A tyrosine stands out from a helix at this site on 4,5-DOPA dioxygenase extradiol from Bacteroidota, among hydrophobic residues, strands and loops. The binder is a 73-residue miniprotein. All structures here are computed, and each mutation's effect is inferred from them rather than measured.

Target sequence: MLIIGSGNLVHNLRMVAWNQLDTPGYAYDWAEEARTKMNDWILTGNHQPLVDYQKQGRAMQLAIPTPDHFLPLLYVLGLQNKQDQVELFNDQPLAGSLTMTSVMIRPS

Starting binder, the first working design: GRSTEEVEIIIAPPDLPLEAVIDGDLPEPFKEAIREHYGRPRARVRPRLVEDLGEVDPEHRIVRVRVRVTLED

Backbone model:
């Protein structure tokens, strides 16, 4: 069964760069750091840092100030079997402090 | 062509009925991911809620749903 998780993995509404809404892919350095770390952890199956995101440093703490848009990722990854393929989609920075990244689990 | 597939989606829905969220429309990135998975890059994707599989996280209102998607090209 194809399983899709809704996500905005980096989601800090307090720090939105409103003057950069028309700049495609604009990201603060910490948002890009968080995006690349999470993407690597998801794609390599290294889930413990995602569970412990508050202990992964300032970039991750800024990226996930509340877990509401992050939690669907964790539940999808919890359904992943060893033979399943994980893929990220809509993986785009927006307005400095947001990413639109979502996750898909494909059975092999 | 026309095909019908079923997918599961885990979401934090807005304060709307699940049918209104799913049957109204899926965000275009979700539809594009579905097109890519089934190898139908030009298909019109029409979602319909089939089953509410329950809350996986009641505190944050995270739900798991089964959605039937019709792909037509």
């Amino acid at each position: 069964m194809l399983i899709i998780g809704s996500g905005n993995l980096v989601h800090n509404l307090r720090m939105v760069a409103w003057n950069q809404l028309d700049t495609p892919g604009y990201a603060y350095d910490w948002a890009e750091e968080a995006r690349t770390k999470m993407n690597d952890w998801i794609l390599t199956g290294n889930h413990q840092p995602l569970v412990d995101y508050q202990k992964q440093g300032r970039a991750m703490q800024l990226a996930i100030p509340t877990p509401d848009h992050f939690l669907p990722l964790l539940y999808v990854l919890g359904l992943q079997n060893k033979q399943d393929q994980v893929e990220l989609f809509n993986d785009q920075p927006l307005a400095g402090s947001l990413t639109m990244t979502s996750v898909m689990i494909r059975p092999s | 062509g026309r095909s019908t597939e079923e997918v599961e989606i885990i979401i934090a829905p807005p304060d709307l009925p699940l049918e209104a969220v799913i049957d109204g429309d899926l965000p275009e990135p979700f539809k594009e991911a579905i097109r890519e998975h089934y190898g139908r890059p030009r298909a019109r994707v029409r979602p319909r809620l089939v089953e509410d599989l329950g809350e996986v996280d009641p505190e944050h209102r995270i739900v798991r749903v089964r959605v039937r998607v019709t792909l037509e090209d």

## Round 1

Problem: Binder E8 lies against target M1 and pairs its backbone with L2 and I4, while binder I9 grazes I4. How does the E8Y/I9K variant bind compared with the working design?

Solution: It is predicted to bind far more weakly and is dropped. No reliable pose emerges. A ring at position 8 or a charge near hydrophobic I4 may disturb the strand pairing.

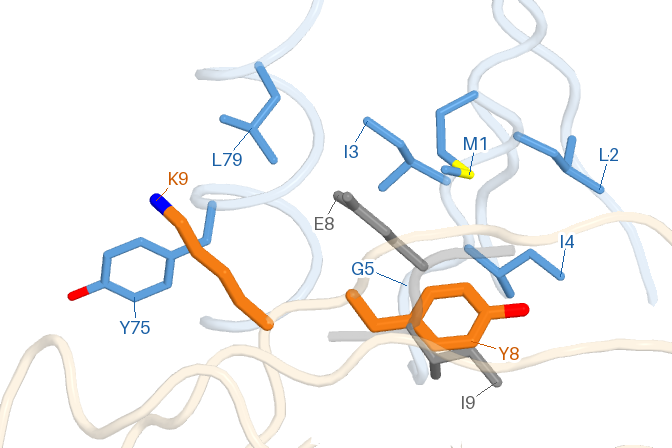
E8Y/I9K laid onto the earlier pose near target M1, L2 and I4, with old side chains gray, new ones orange and target residues blue. Here and below, any dashes link polar atoms that lie close in one sampled model; a bond that most other predictions lack is treated as absent in the text.

## Round 2

Problem: Binder I9 skims target I4, and binder A33, in the second helix, rests on F89 and M104. Which way does I9F/A33S shift affinity?

Solution: Downward, by prediction, so the working design stays. The model cannot place the variant confidently. Phenylalanine may crowd the strand, or serine may suit its hydrophobic surroundings poorly.

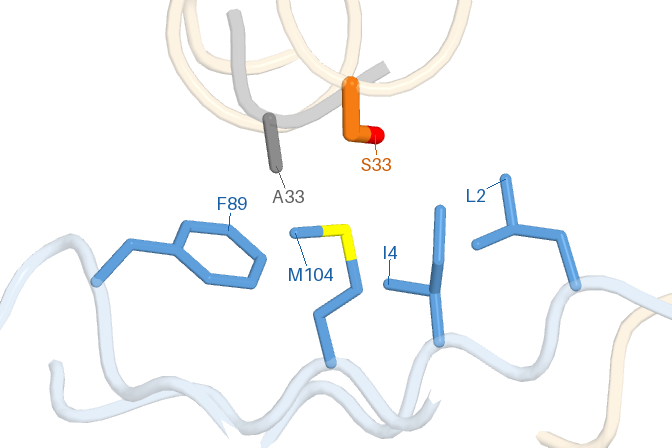
A33S with target L2, I4, F89 and M104.

## Round 3

Problem: Binder V7 touches target L2, and binder F30 covers I4, S6 and F89. Say we engineer in V7R/F30I: gain, loss or no real change?

Solution: A predicted loss, and neither mutation is kept. The pose becomes uncertain. Arginine puts a charge beside a leucine, while isoleucine, branched near the backbone, may lack the reach position 30 needs.

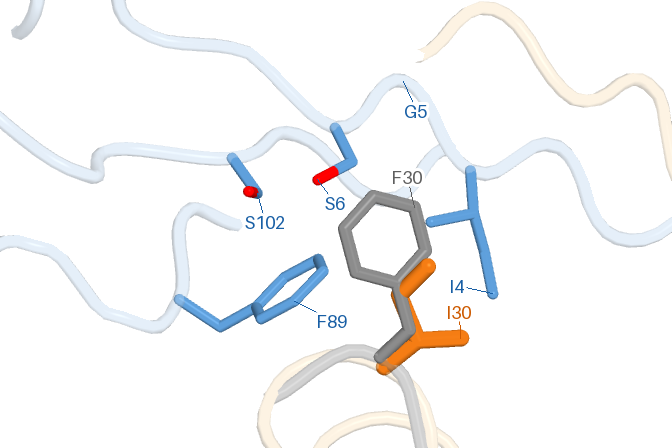
F30I with target I4, S6 and F89.

## Round 4

Problem: Binder V7 sits on target L2, and binder A33 on F89 and M104. What is the effect of V7I/A33L?

Solution: Unfavourable: modelled binding suffers, and the pair is discarded. No dependable pose is found. Both residues stay hydrophobic but grow, which suggests that at least one position has little spare room.

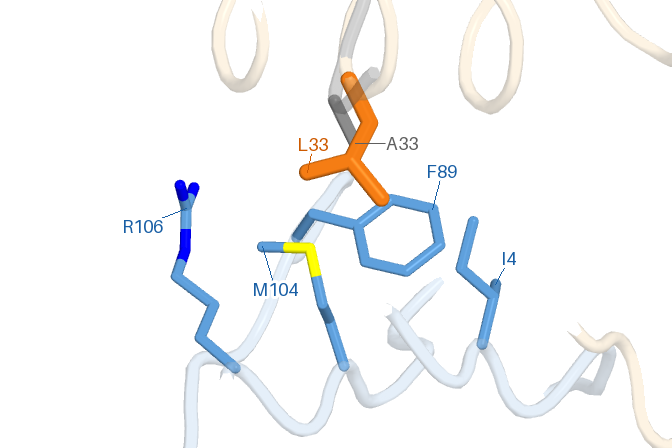
A33L with target I4, F89, M104 and R106.

## Round 5

Problem: Binder F30 meets target I4, S6 and F89, and the binder's loop residue H60 lies on P67 and L71. Would F30M/H60F help or hurt?

Solution: It is predicted to help, and becomes the working design. M30 keeps I4 and S6 but leaves F89. F60 adds D68 to the histidine's contacts, and binder E8 now reaches I3. A less polar ring plausibly suits proline and leucine, though flexible methionine could also contribute.

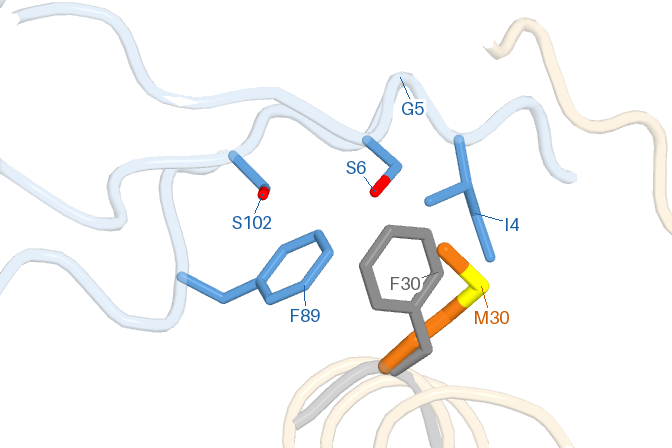
F30M with target I4, S6 and F89.

## Round 6

Problem: Binder A33 faces target F89 and M104, and binder F60 spans P67, D68 and L71. Is A33L/F60T helpful, harmful or neutral?

Solution: Very harmful in the prediction, so it is set aside. The binder has no convincing placement. Threonine probably covers too little of the ring's patch, but A33L also appeared in the round 4 setback.

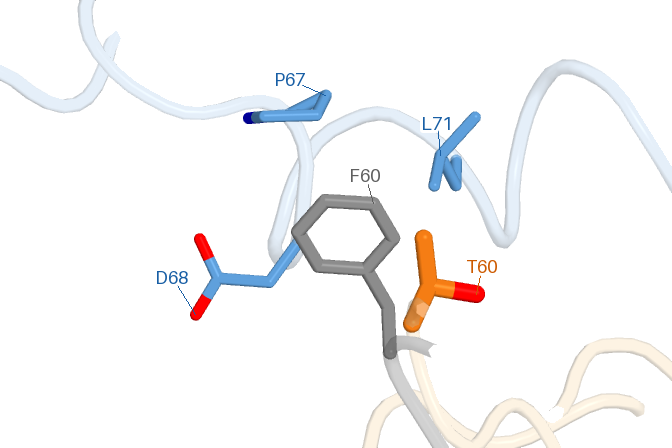
F60T laid onto the earlier pose, with target P67, D68 and L71.

## Round 7

Problem: Again binder A33 contacts target F89 and M104, and binder F60 contacts P67, D68 and L71. How does A33S/F60L bind relative to the working design?

Solution: Much more weakly, as modelled, and F60 stays. The pose is unresolved. Leucine is hydrophobic but lacks a flat face, so ring shape may matter, although A33S could account for the decline.

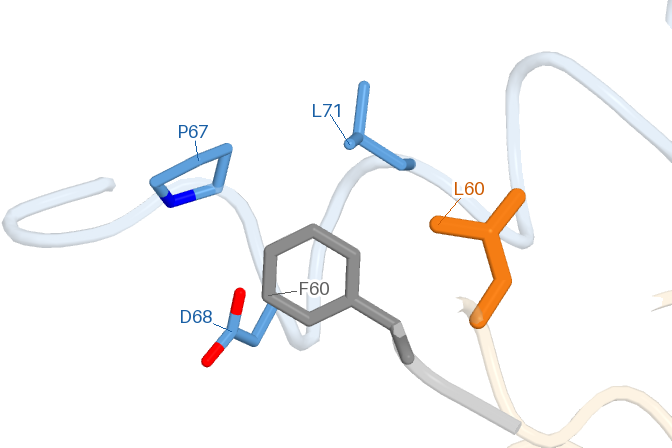
F60L with target P67, D68 and L71.

## Round 8

Problem: Binder I62, on the third strand, nestles against target L71, P72 and Y75, while binder A33 meets F89 and M104. Where does A33D/I62V send affinity?

Solution: Steeply downward, in the prediction; both are rejected. No trustworthy complex forms. Aspartate likely buries a charge against hydrophobic side chains, and the shorter valine may leave a gap at the target helix.

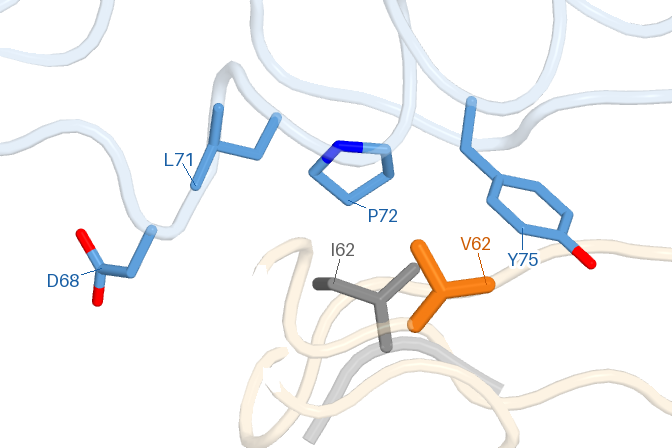
I62V with target L71, P72 and Y75.

## Round 9

Problem: Binder V21, in the first helix, makes no lasting target contact, and binder F60 lies on P67, D68 and L71. Does V21I/F60Y bring gain, loss or no real change?

Solution: A predicted gain, and both carry forward. I21 still has no stable contact, and Y60 retains the same partners. Binder A12 gains a backbone hydrogen bond to S6 and touches P72, and binder D15 meets S6. Tyrosine preserves the ring, but contacts alone do not show which mutation draws in that other loop.

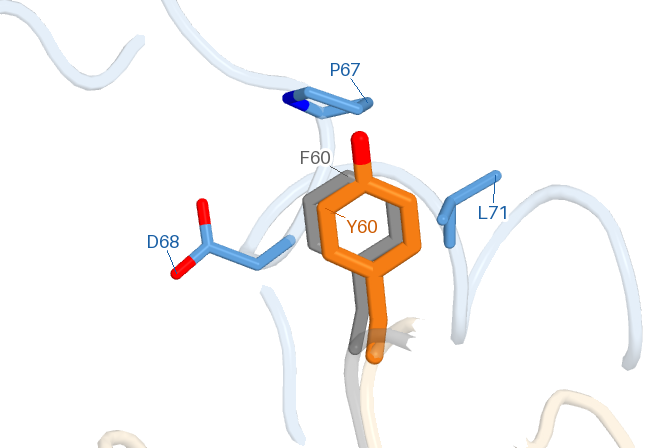
F60Y with target P67, D68 and L71.

## Round 10

Problem: Binder M30 now rests on target I4, and binder I62 on L71, P72 and Y75. How does M30R/I62T affect binding?

Solution: Very unfavourably, by prediction, leaving the working design unchanged. The model settles on no clear pose. Both mutations put polar groups into hydrophobic contacts, probably shedding water at a cost they cannot repay.

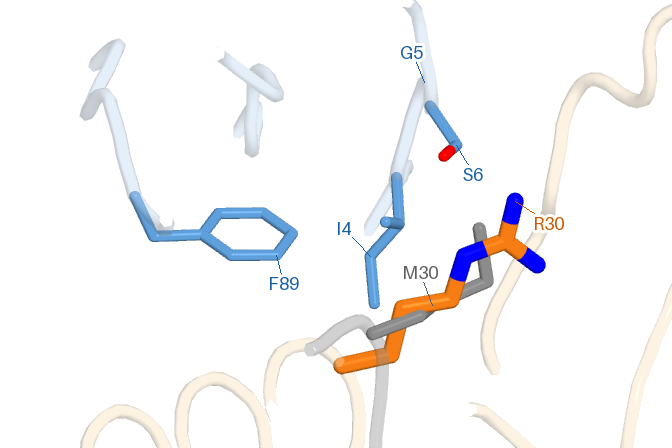
M30R with target I4, S6 and F89.

## Round 11

Problem: Binder E8 touches target M1 and I3 and pairs with the L2 and I4 backbone. Binder D57 lies against Y75 and hydrogen-bonds to it. Would E8F/D57L help or hurt?

Solution: It is expected to hurt badly and is dropped. Placement is unreliable. Leucine cannot reproduce aspartate's side-chain hydrogen bonding, and a ring at position 8 may fit poorly, as suspected in round 1.

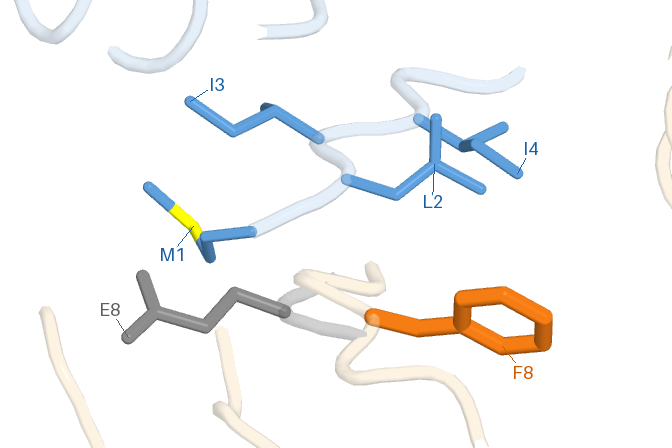
E8F with target M1, L2, I3 and I4.

## Round 12

Problem: Binder A33 sits against target F89 and M104, and binder R64 against L79. How would you rate A33Q/R64V?

Solution: It hurts greatly in the model and is not kept. Q33 retains both partners and hydrogen-bonds to E87, while binder V7 gains I4 and binder Y38 gains L2. V64, however, loses L79. Arginine's long chain may supply useful packing, or glutamine may shift the helix; added contacts need not mean a better design.

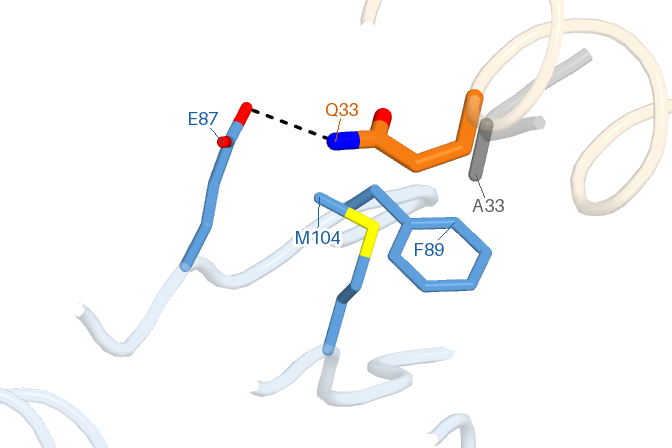
A33Q with target E87, F89 and M104.

## Round 13

Problem: Binder E8 runs along target M1 through I4, and binder Y38 only brushes L2. How does E8I/Y38M bind compared with the working design?

Solution: Far more weakly, by prediction, so it is discarded. No firm pose results. Every variant replacing E8 has declined, hinting that its polar, flexible side chain matters, though each carried another mutation.

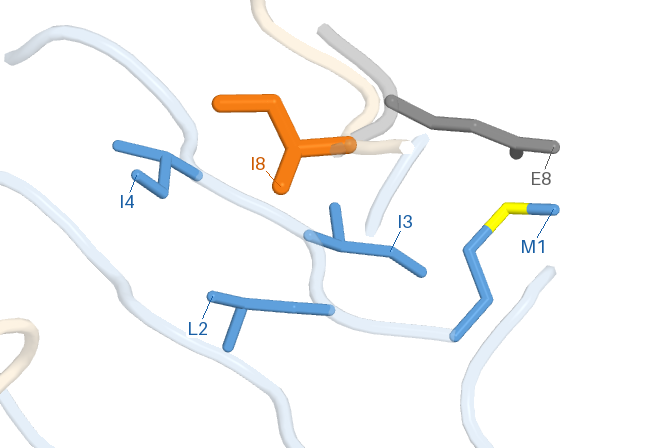
E8I with target M1, L2, I3 and I4.

## Round 14

Problem: Binder I10 pairs its backbone with target I4 and S6 and packs against P72, Y75 and V76. Binder I11 grazes S6 and P72. Which way does I10E/I11V move affinity?

Solution: Sharply downward, as computed, and both isoleucines remain. The model offers no credible pose. Glutamate is the likelier cause, since it puts a charge in a hydrophobic pocket, whereas I11V merely trims a marginal contact.

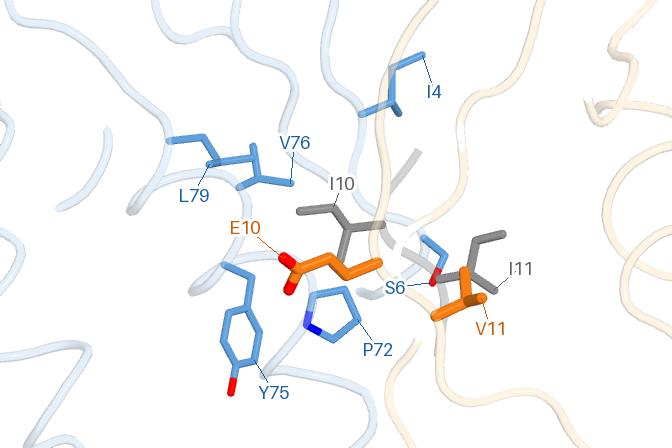
I10E/I11V laid onto the earlier pose, with target I4, S6, P72, Y75 and V76.

## Round 15

Problem: Binder D15 touches target S6 and H69 and hydrogen-bonds to H69, while binder L16 skims S6. With D15P/L16F, is there gain, loss or no real change?

Solution: A large predicted loss, and the pair is rejected. Neither new residue holds a target contact. Binder A12 loses its backbone bond to S6, although binder H37 gains M104. Proline removes the carboxylate and constrains the backbone, probably pulling the loop away.

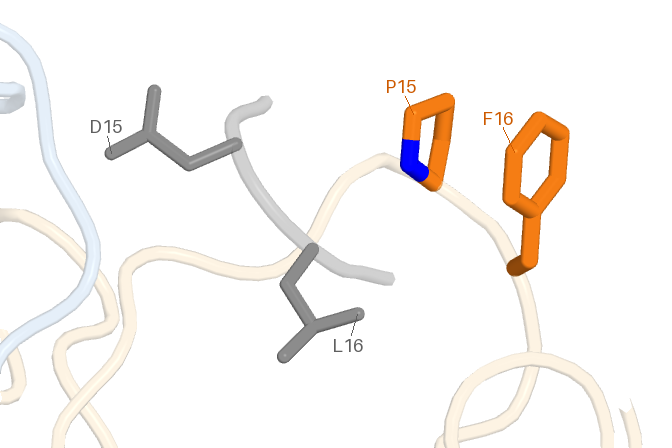
D15P/L16F, with the old binder laid onto the new pose and no target residue near enough to draw.

## Round 16

Problem: Binder I9 lightly touches target I4, and binder D15 meets S6 and hydrogen-bonds to H69. What does I9V/D15T do to binding?

Solution: Modelled binding suffers greatly, so the working design stands. V9 settles on I4, but T15 only grazes N8 and H69, and binder A12 again loses its S6 bond. The repetition suggests that aspartate holds this loop in place.

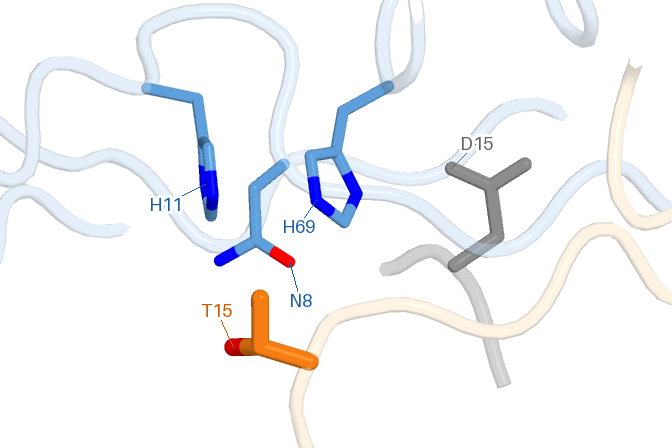
D15T, with the old binder laid onto the new pose, and target N8, H11 and H69.

## Round 17

Problem: Binder I9 makes slight contact with target I4, and binder P14 with D68 and H69. Would I9M/P14E help or hurt?

Solution: It is predicted to help greatly and is adopted. M9 packs against I4, and E14 hydrogen-bonds to H69 despite the nearby like charge of D68. Binder I11 gains S6 and binder M30 regains F89. The new bond may secure the loop. V9 also reached I4 in a poorer variant, so that contact alone guarantees nothing.

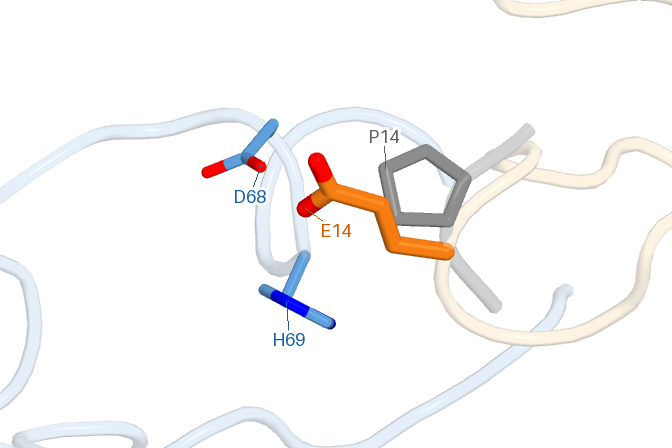
P14E with target D68 and H69.

## What the target wants

The round 17 design is the best overall. It carries I9M/P14E/V21I/F30M/H60Y and has a confidently modelled interface, with predicted binding far better than at the start.

Final binder: GRSTEEVEMIIAPEDLPLEAIIDGDLPEPMKEAIREHYGRPRARVRPRLVEDLGEVDPEYRIVRVRVRVTLED

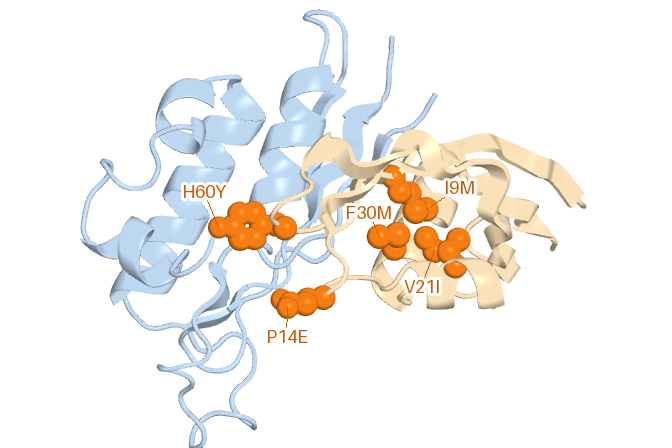
The whole final complex, target pale blue and binder pale orange, with side chains that differ from the start as orange spheres.

Because mutations always came in pairs, individual preferences remain inferences. The predictions favor a binder strand paired with target L2, I4 and S6, with glutamate at position 8, methionine at 9, and hydrophobic I10 against P72, Y75 and V76. In the following loop they favor E14 and D15, both hydrogen-bonded to target H69, with D15 also bonding to S6, G7 and N8.

On the binder's second helix, they favor a flexible hydrophobic residue at 30 against target I4 and F89, and small alanine at 33 against F89 and M104. Facing the target helix, they favor D57 bonded to Y75, an aromatic ring at 60 over P67, D68 and L71, isoleucine at 62, and a long side chain at 64 reaching L79.

They argue against charges at binder positions 10, 30 and 33, larger or polar replacements for A33, hydrophobic replacements for E8, shortening residue 62 or 64, and giving up the ring at 60 or the aspartate at 15.